The target is 7,8-dihydroneopterin aldolase from Hyphomicrobiales.

Target sequence: MSLPSKVIIEQLELHAYHGWHKHEKEFGQPFTVDIEFDVDIAIEAASDLLQDALDYDAIVTTVRRLFVESRYKLVEAAAATLARGLLEQFPRVDAVHLRIRKLKPPIPERIGAVGVDLRLTRDQL

Starting minibinder sequence: RRVEEVLEELVEEYSRKYPGWTIHAYYDRYEDKYYIILDMFYYDEDGDREYDFYGVELDREEDR

A model of the two together, with the target as the first chain:
Amino acid sequence: MSLPSKVIIEQLELHAYHGWHKHEKEFGQPFTVDIEFDVDIAIEAASDLLQDALDYDAIVTTVRRLFVESRYKLVEAAAATLARGLLEQFPRVDAVHLRIRKLKPPIPERIGAVGVDLRLTRDQL
Amino acid sequence: RRVEEVLEELVEEYSRKYPGWTIHAYYDRYEDKYYIILDMFYYDEDGDREYDFYGVELDREEDR
Repeated sequence: MSLPSKVIIEQLELHAYHGWHKHEKEFGQPFTVDIEFDVDIAIEAASDLLQDALDYDAIVTTVRRLFVESRYKLVEAAAATLARGLLEQFPRVDAVHLRIRKLKPPIPERIGAVGVDLRLTRDQL
Repeated sequence: RRVEEVLEELVEEYSRKYPGWTIHAYYDRYEDKYYIILDMFYYDEDGDREYDFYGVELDREEDR
């Protein structure tokens, strides 16, 4: 039996240090991350056992390690690194879709956010 | 105290202290900290867009 699905985390709020400006790297700023994993959930759907499911806490812990504990000048680089790292850490996942937003860019115009929308498949590793 | 009430107080306080600056306050649940980000944008002598930045972080436990 096959049950292809998307496992999702929405609006994960993080204080992180990516950016070109000195204060972005040294003080940081708020980001949000949306994640969709393409994954077959047939096993855990049938078993109803927590041990068979993707662990949301492990996903968030991995995101924090890869995104908060790193510093890139470009959000594009941070996003690509996070996407690759998530696929490496969770081998069951066939693809990851990330939306990463810098909520307070150092821009005087009123902008809700700037960011990157990235999809990476295991084939593309 | 509720996080939202503290954030409102911080925005009011820093807006009074830094008139004309853009003030953003938010709370990071993981570190249990408040962050205040202040920006002032201007044009330098060459006409390039520049800005001044001031950042404040407060531990929630210390604010208590």

All structures and binding effects described here were computed, so however plausible, they remain predictions.

The first trial made the mutations Y26W/D39L in the starting design. Y26, on the binder's first strand, hydrogen-bonded to target H15 and lay against H15 and P30, while D39, on the second, had no consistent partner. The pair was predicted to strengthen binding and became the running best. W26 kept the tyrosine's contacts and extended to target F27 and Q29, and L39 grazed H23 and P106. The larger ring probably covered more surface, and leucine may have been easier to bury than a carboxylate, though the two effects could not be separated.

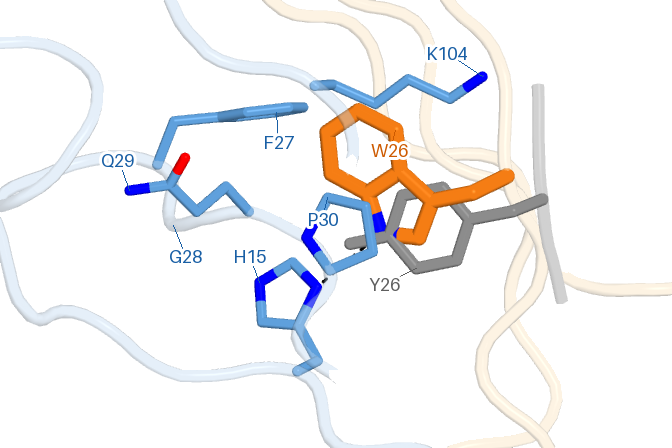
Y26W near target H15, F27, Q29 and P30, with the old side chain in gray, the new one in orange and target residues in blue. Each close-up shows one of several predicted models, with close polar atoms joined by dashes; a bond that most other predictions lack is treated as absent in the text.

Trial 2 introduced I36W/F53S. I36 only brushed target F27, whereas F53, on the third strand, rested against K22 and H23 in a target helix. Predicted affinity fell sharply. The binder shifted, and although S53 hydrogen-bonded to the backbone of K22 and H23, W36 found no steady contact and W26 lost its hold on H15. Small polar contacts may have been a poor substitute for an aromatic ring over this helix.

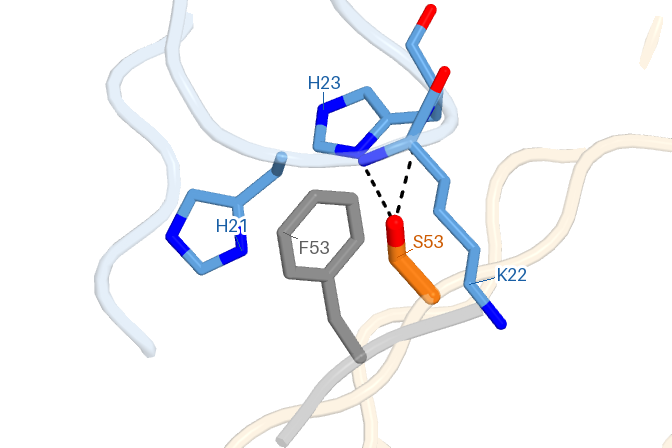
F53S beside target H21, K22 and H23.

In trial 3, Y35K/F41Y/E57L changed residues that all touched the target. Y35 lay against H15 and F27, F41 against the P106, I107 and P108 stretch of loop, and E57 against F27. This variant was predicted to bind far more weakly. No reliable pose emerged, so there were no new contacts to inspect. Putting a charge in place of the ring at 35 and adding a hydroxyl beside a nonpolar loop were both plausible costs.

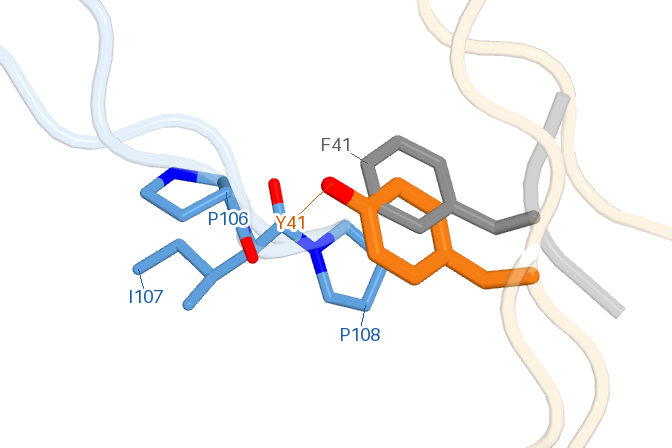
F41Y at target P106, I107 and P108.

Trial 4 combined H24W/Y35Q. Binder H24, on the first strand, leaned on target K104, and Y35 again offered its ring to H15 and F27. The mutations were predicted to weaken binding greatly, and the binder could not be placed with confidence. Tryptophan may have been too bulky beside the target loop, or glutamine unable to replace the flat face of Y35.

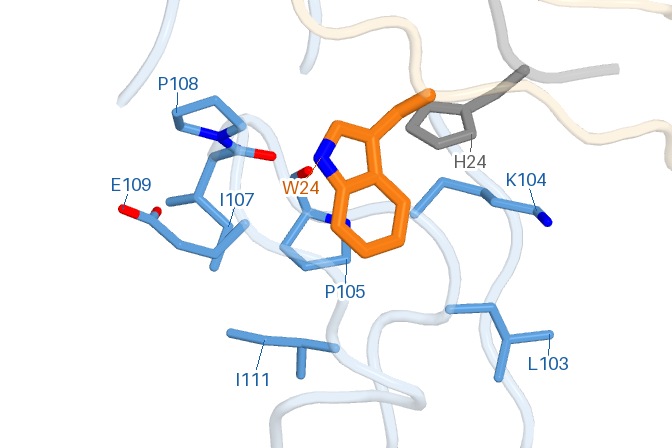
H24W near target K104, P105, I107 and P108.

With W26L/Y51S, trial 5 replaced aromatics on the first and third strands. W26 spanned target H15, F27, Q29 and P30, while Y51 contacted H21, H23 and P106 and hydrogen-bonded to H23. The result was a steep fall in predicted affinity, with no dependable model of the complex. Both new side chains were smaller, so lost surface was a likely cause.

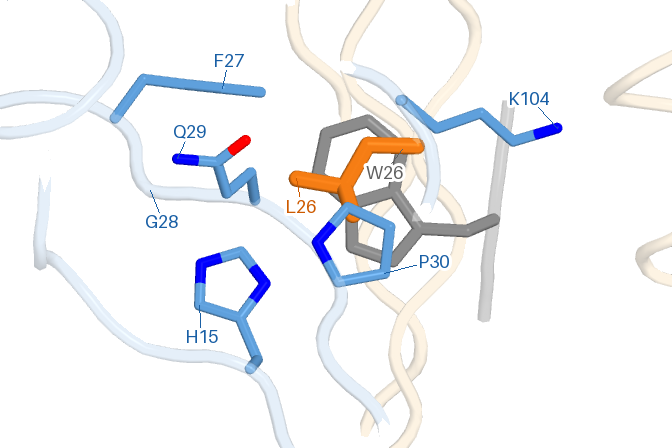
W26L among target H15, F27, Q29 and P30.

Trial 6 tested D28G/F41P. D28 sat against target H15, and F41 covered P106 to P108. The design was predicted to bind much more weakly. P41 still met the same loop, but G28 hardly reached H15, and the binder moved, taking W26 away from H15 and F27. Glycine is very flexible and proline lacks the amide hydrogen used in strand pairing, so either could have unsettled the binder's sheet.

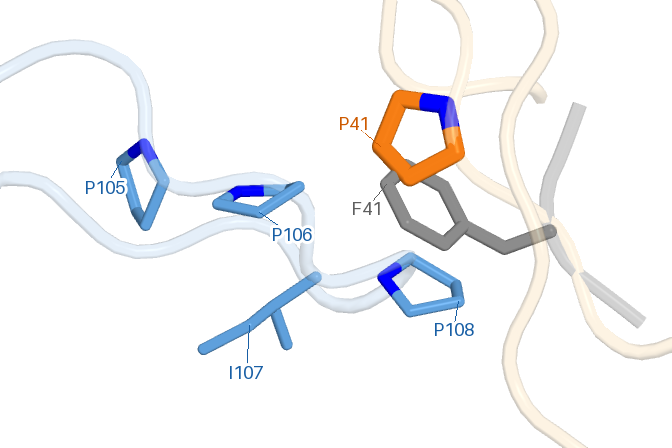
F41P alongside target P105 to P108.

Trial 7 paired D28E/Y35P, at positions that both contacted target H15, with Y35 also touching F27. Predicted affinity dropped a long way, and the binding pose was left uncertain. The proline was the likelier culprit, since it removed a ring and interrupted a strand, whereas glutamate merely lengthened an acidic side chain.

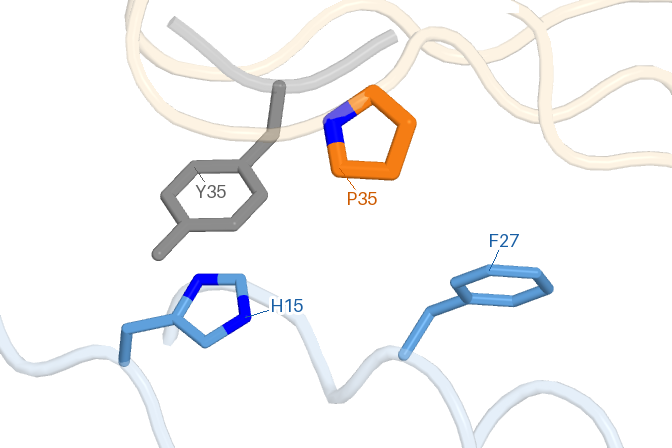
Y35P next to target H15 and F27.

Trial 8 put I23L/D28E/Y30W into the first strand. I23 had no steady contact, D28 touched target H15, and Y30 lay against R64. Together they were predicted to strengthen binding, and this design became the running best. E28 hydrogen-bonded to H15 and reached P30, W30 spread across L14, H15 and R64, and the L23 side chain stayed clear of the target. The binder also repositioned: W26 left H15 for K104, and H24 left K104 to hydrogen-bond to the backbone of P108. The longer reach of glutamate and the broader face of tryptophan probably suited the surface around H15, though neither was tested alone. D28E was evidently tolerable in this company, which added to the suspicion on Y35P.

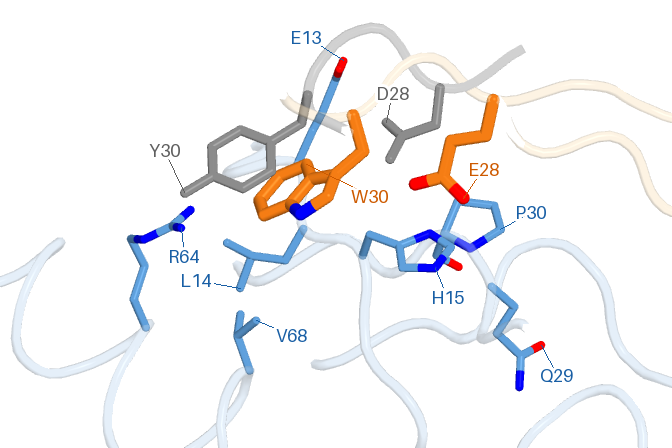
Y30W and D28E around target L14, H15, P30 and R64.

Trial 9 made I37E/L39R in the middle of the second strand, where I37 rested on target F27 and L39 on H23 and P106. Binding was predicted to weaken substantially. E37 remained against F27, while R39 turned to hydrogen-bond with Q29 and the backbone of K104. Those bonds probably did not repay the cost of placing charges where aliphatic side chains had covered the target's rings.

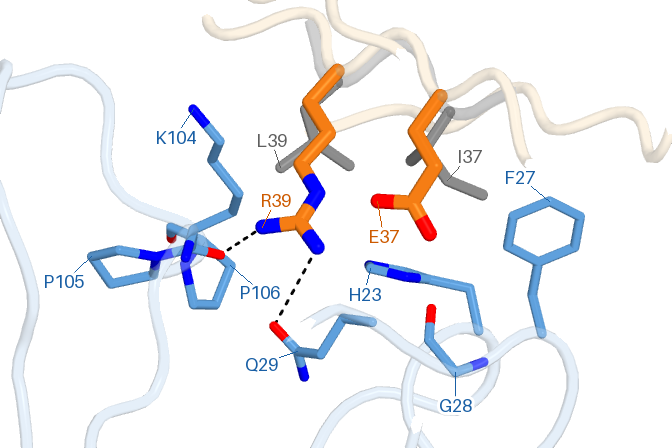
L39R and I37E near target H23, F27, Q29, K104 and P106.

In trial 10 the mutations were E28Y/F41Y. E28 hydrogen-bonded to target H15 and touched P30, and F41 still lay along P106 to P108. Predicted affinity fell markedly. Yet Y28 kept a hydrogen bond to H15 and added Q29, and Y41 stayed on both prolines, trading its packing against I107 for a hydrogen bond to that residue's backbone. The contacts did not readily explain the loss, although F41Y had now featured in two unfavorable combinations.

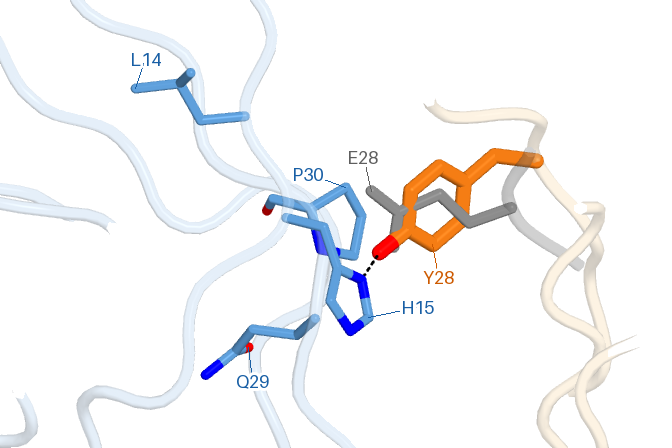
E28Y beside target L14, H15, Q29 and P30.

Trial 11 brought R49V/F53Y to the third strand. R49 touched target P108, though the salt bridge it had made with E109 in the starting design was gone, and F53 lay against K22, H23 and F27. The variant was predicted to bind more tightly and took over as the running best. V49 kept the P108 contact, Y53 retained the ring's packing while hydrogen-bonding to target E26, and binder Y43 gained a hydrogen bond to E109. The added hydroxyl thus found a partner without displacing anything. Valine, which favors strands, may also have helped as a compact neighbor for the proline.

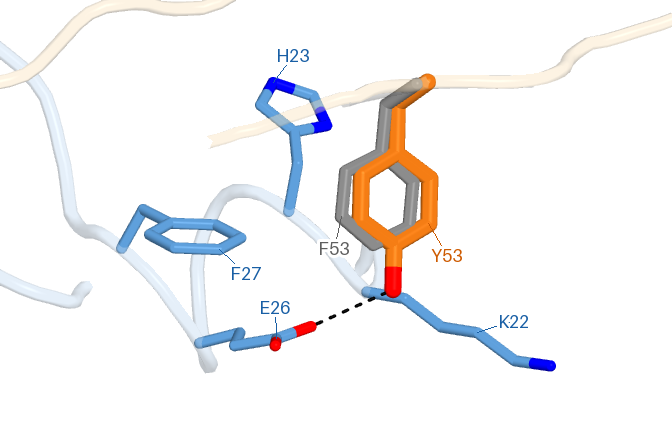
F53Y with target K22, H23, E26 and F27.

Trial 12 applied E28Q/Y35S/Y53E. E28 and Y35 both contacted target H15, the former through a hydrogen bond, and Y53 lay over the helix, bonded to E26. These mutations were predicted to weaken binding severely. Q28 hydrogen-bonded to the backbone of F27 and G28 instead of to H15, S35 touched only F27, and E53 bonded to H23 but lost E26 and F27. A salt bridge from binder E31 to target R64 also disappeared. As with serine earlier, new hydrogen bonds at 53 seemed not to replace the ring, and an acid near E26 may have been repelled.

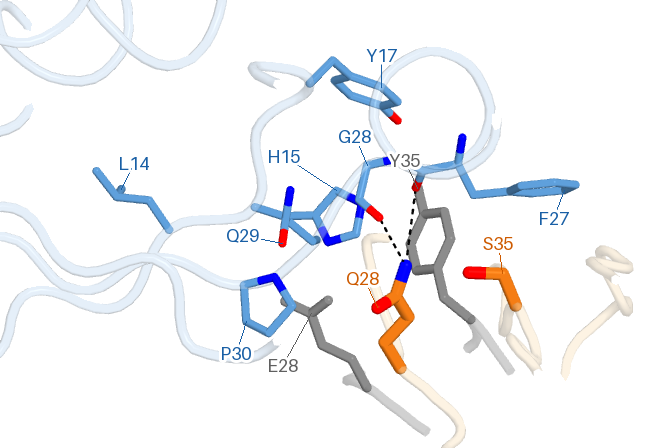
E28Q and Y35S near target H15, F27, G28 and P30.

Trial 13 examined H24I/Y51L. H24 contacted target P108 and R110 and hydrogen-bonded to the P108 backbone, while Y51 lay against H21 and H23, bonding to both the side chain and backbone of H23. Predicted affinity fell, though less than in the earlier setbacks. I24 retained only its packing on P108 and L51 only H21, and a hydrogen bond from the backbone of binder L23 to R110 was lost. Aliphatic side chains apparently preserved some fit but could not supply the polar contacts.

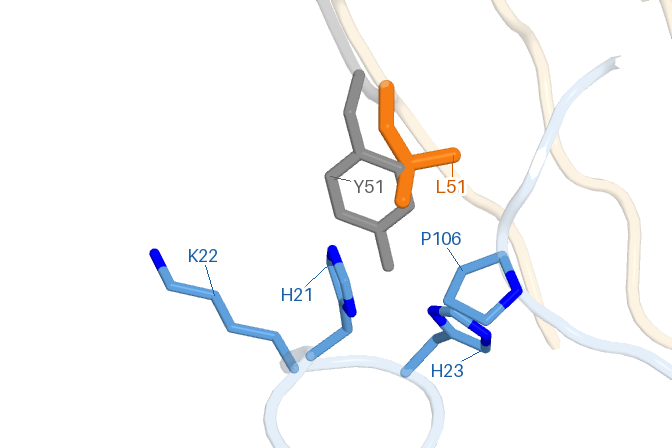
Y51L by target H21, K22, H23 and P106.

For trial 14, W26Q/Y35S/I37L altered residues resting on target K104, H15 and F27, respectively. The design was predicted to bind far more weakly. Q26 still touched K104 and L37 reached both H23 and F27, but S35 had no lasting contact, and the links from binder L23 to R110 and W30 to L14 were lost. Giving up large aromatics probably thinned the interface and may have weakened the sheet itself.

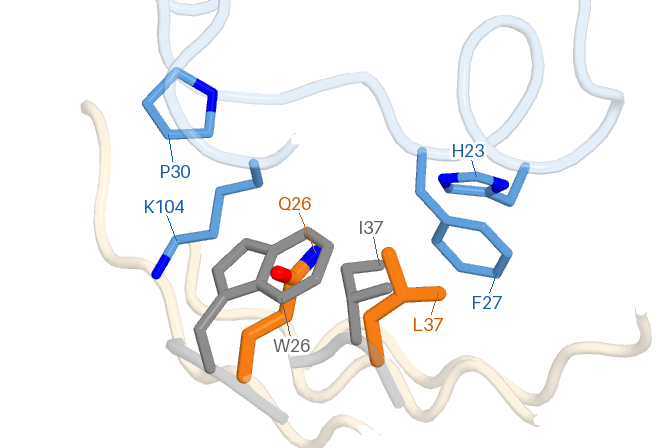
I37L and W26Q near target H23, F27, P30 and K104.

Trial 15 made L23M/F41K/G55A. The backbone of L23 hydrogen-bonded to target R110, F41 covered P106 to P108, and G55 just skimmed F27. There was a large fall in predicted affinity, and no credible pose was found. Lysine on the nonpolar loop was the most obvious suspect, though the added methyl group at 55 might also have crowded F27.

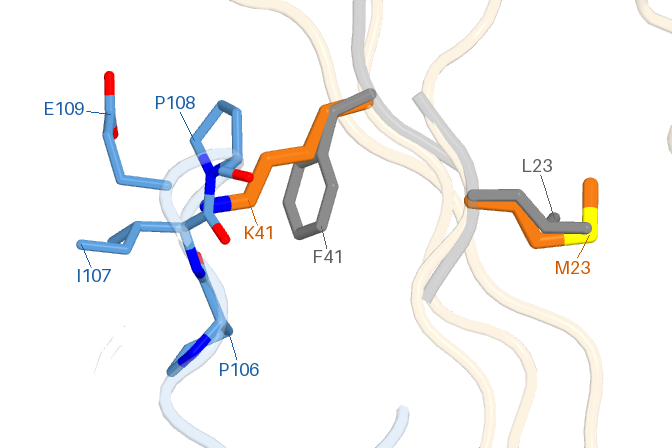
F41K and L23M, shown with target P106 to E109.

Trial 16 introduced H24Q/E28L/W30N along the first strand. H24 was hydrogen-bonded to the backbone of target P108, E28 was bonded to H15, and W30 covered L14, H15 and R64. Binding was predicted to weaken greatly. Q24 bonded to the backbone of I107 and P108, and N30 to H15 and Y17, but L28 could only pack against H15. The W30 contacts with L14 and R64 vanished, as did the E31 salt bridge. Once again, small polar groups seemed unable to make up for lost ring surface.

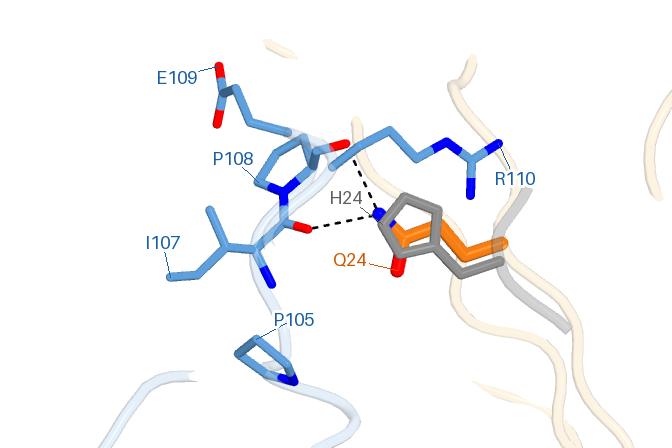
H24Q against target I107, P108, E109 and R110.

The best design overall was that of trial 11, carrying I23L/Y26W/D28E/Y30W/D39L/R49V/F53Y. It had a confidently modelled interface and was predicted to bind far more tightly than the starting design.

Final sequence: RRVEEVLEELVEEYSRKYPGWTLHAWYERWEDKYYIILLMFYYDEDGDVEYDYYGVELDREEDR

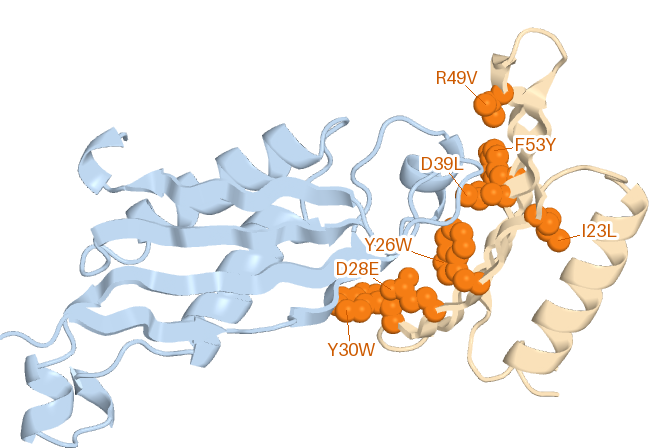
The whole final complex, with the target in pale blue, the binder in pale orange and the side chains that differ from the start as orange spheres.

For this target, the predictions favored a sheet presenting broad aromatic and aliphatic surfaces, with hydrogen bonds that added to the packing. Around target H15 and R64, that meant tryptophan at binder position 30, tyrosine at 35 and glutamate at 28, with E31 pairing with R64. Along the target's H21 to F27 stretch, it meant tyrosines at 51 and 53, bonding to H23 and E26, and aliphatic residues at 37 and 39. The loop from K104 to R110 was best served by tryptophan at 26, phenylalanine at 41 and valine at 49, with H24 and Y43 bonding to the P108 backbone and E109.

The predictions disfavored shrinking the aromatics, putting charges at 37, 39 or 41, and introducing proline or glycine into the strands. Every variant that replaced binder H24, Y35, F41 or Y51 was predicted to bind more weakly, even when it gained hydrogen bonds. Because mutations always came in groups, these preferences are inferences from combinations, and are firmest where the same pattern recurred.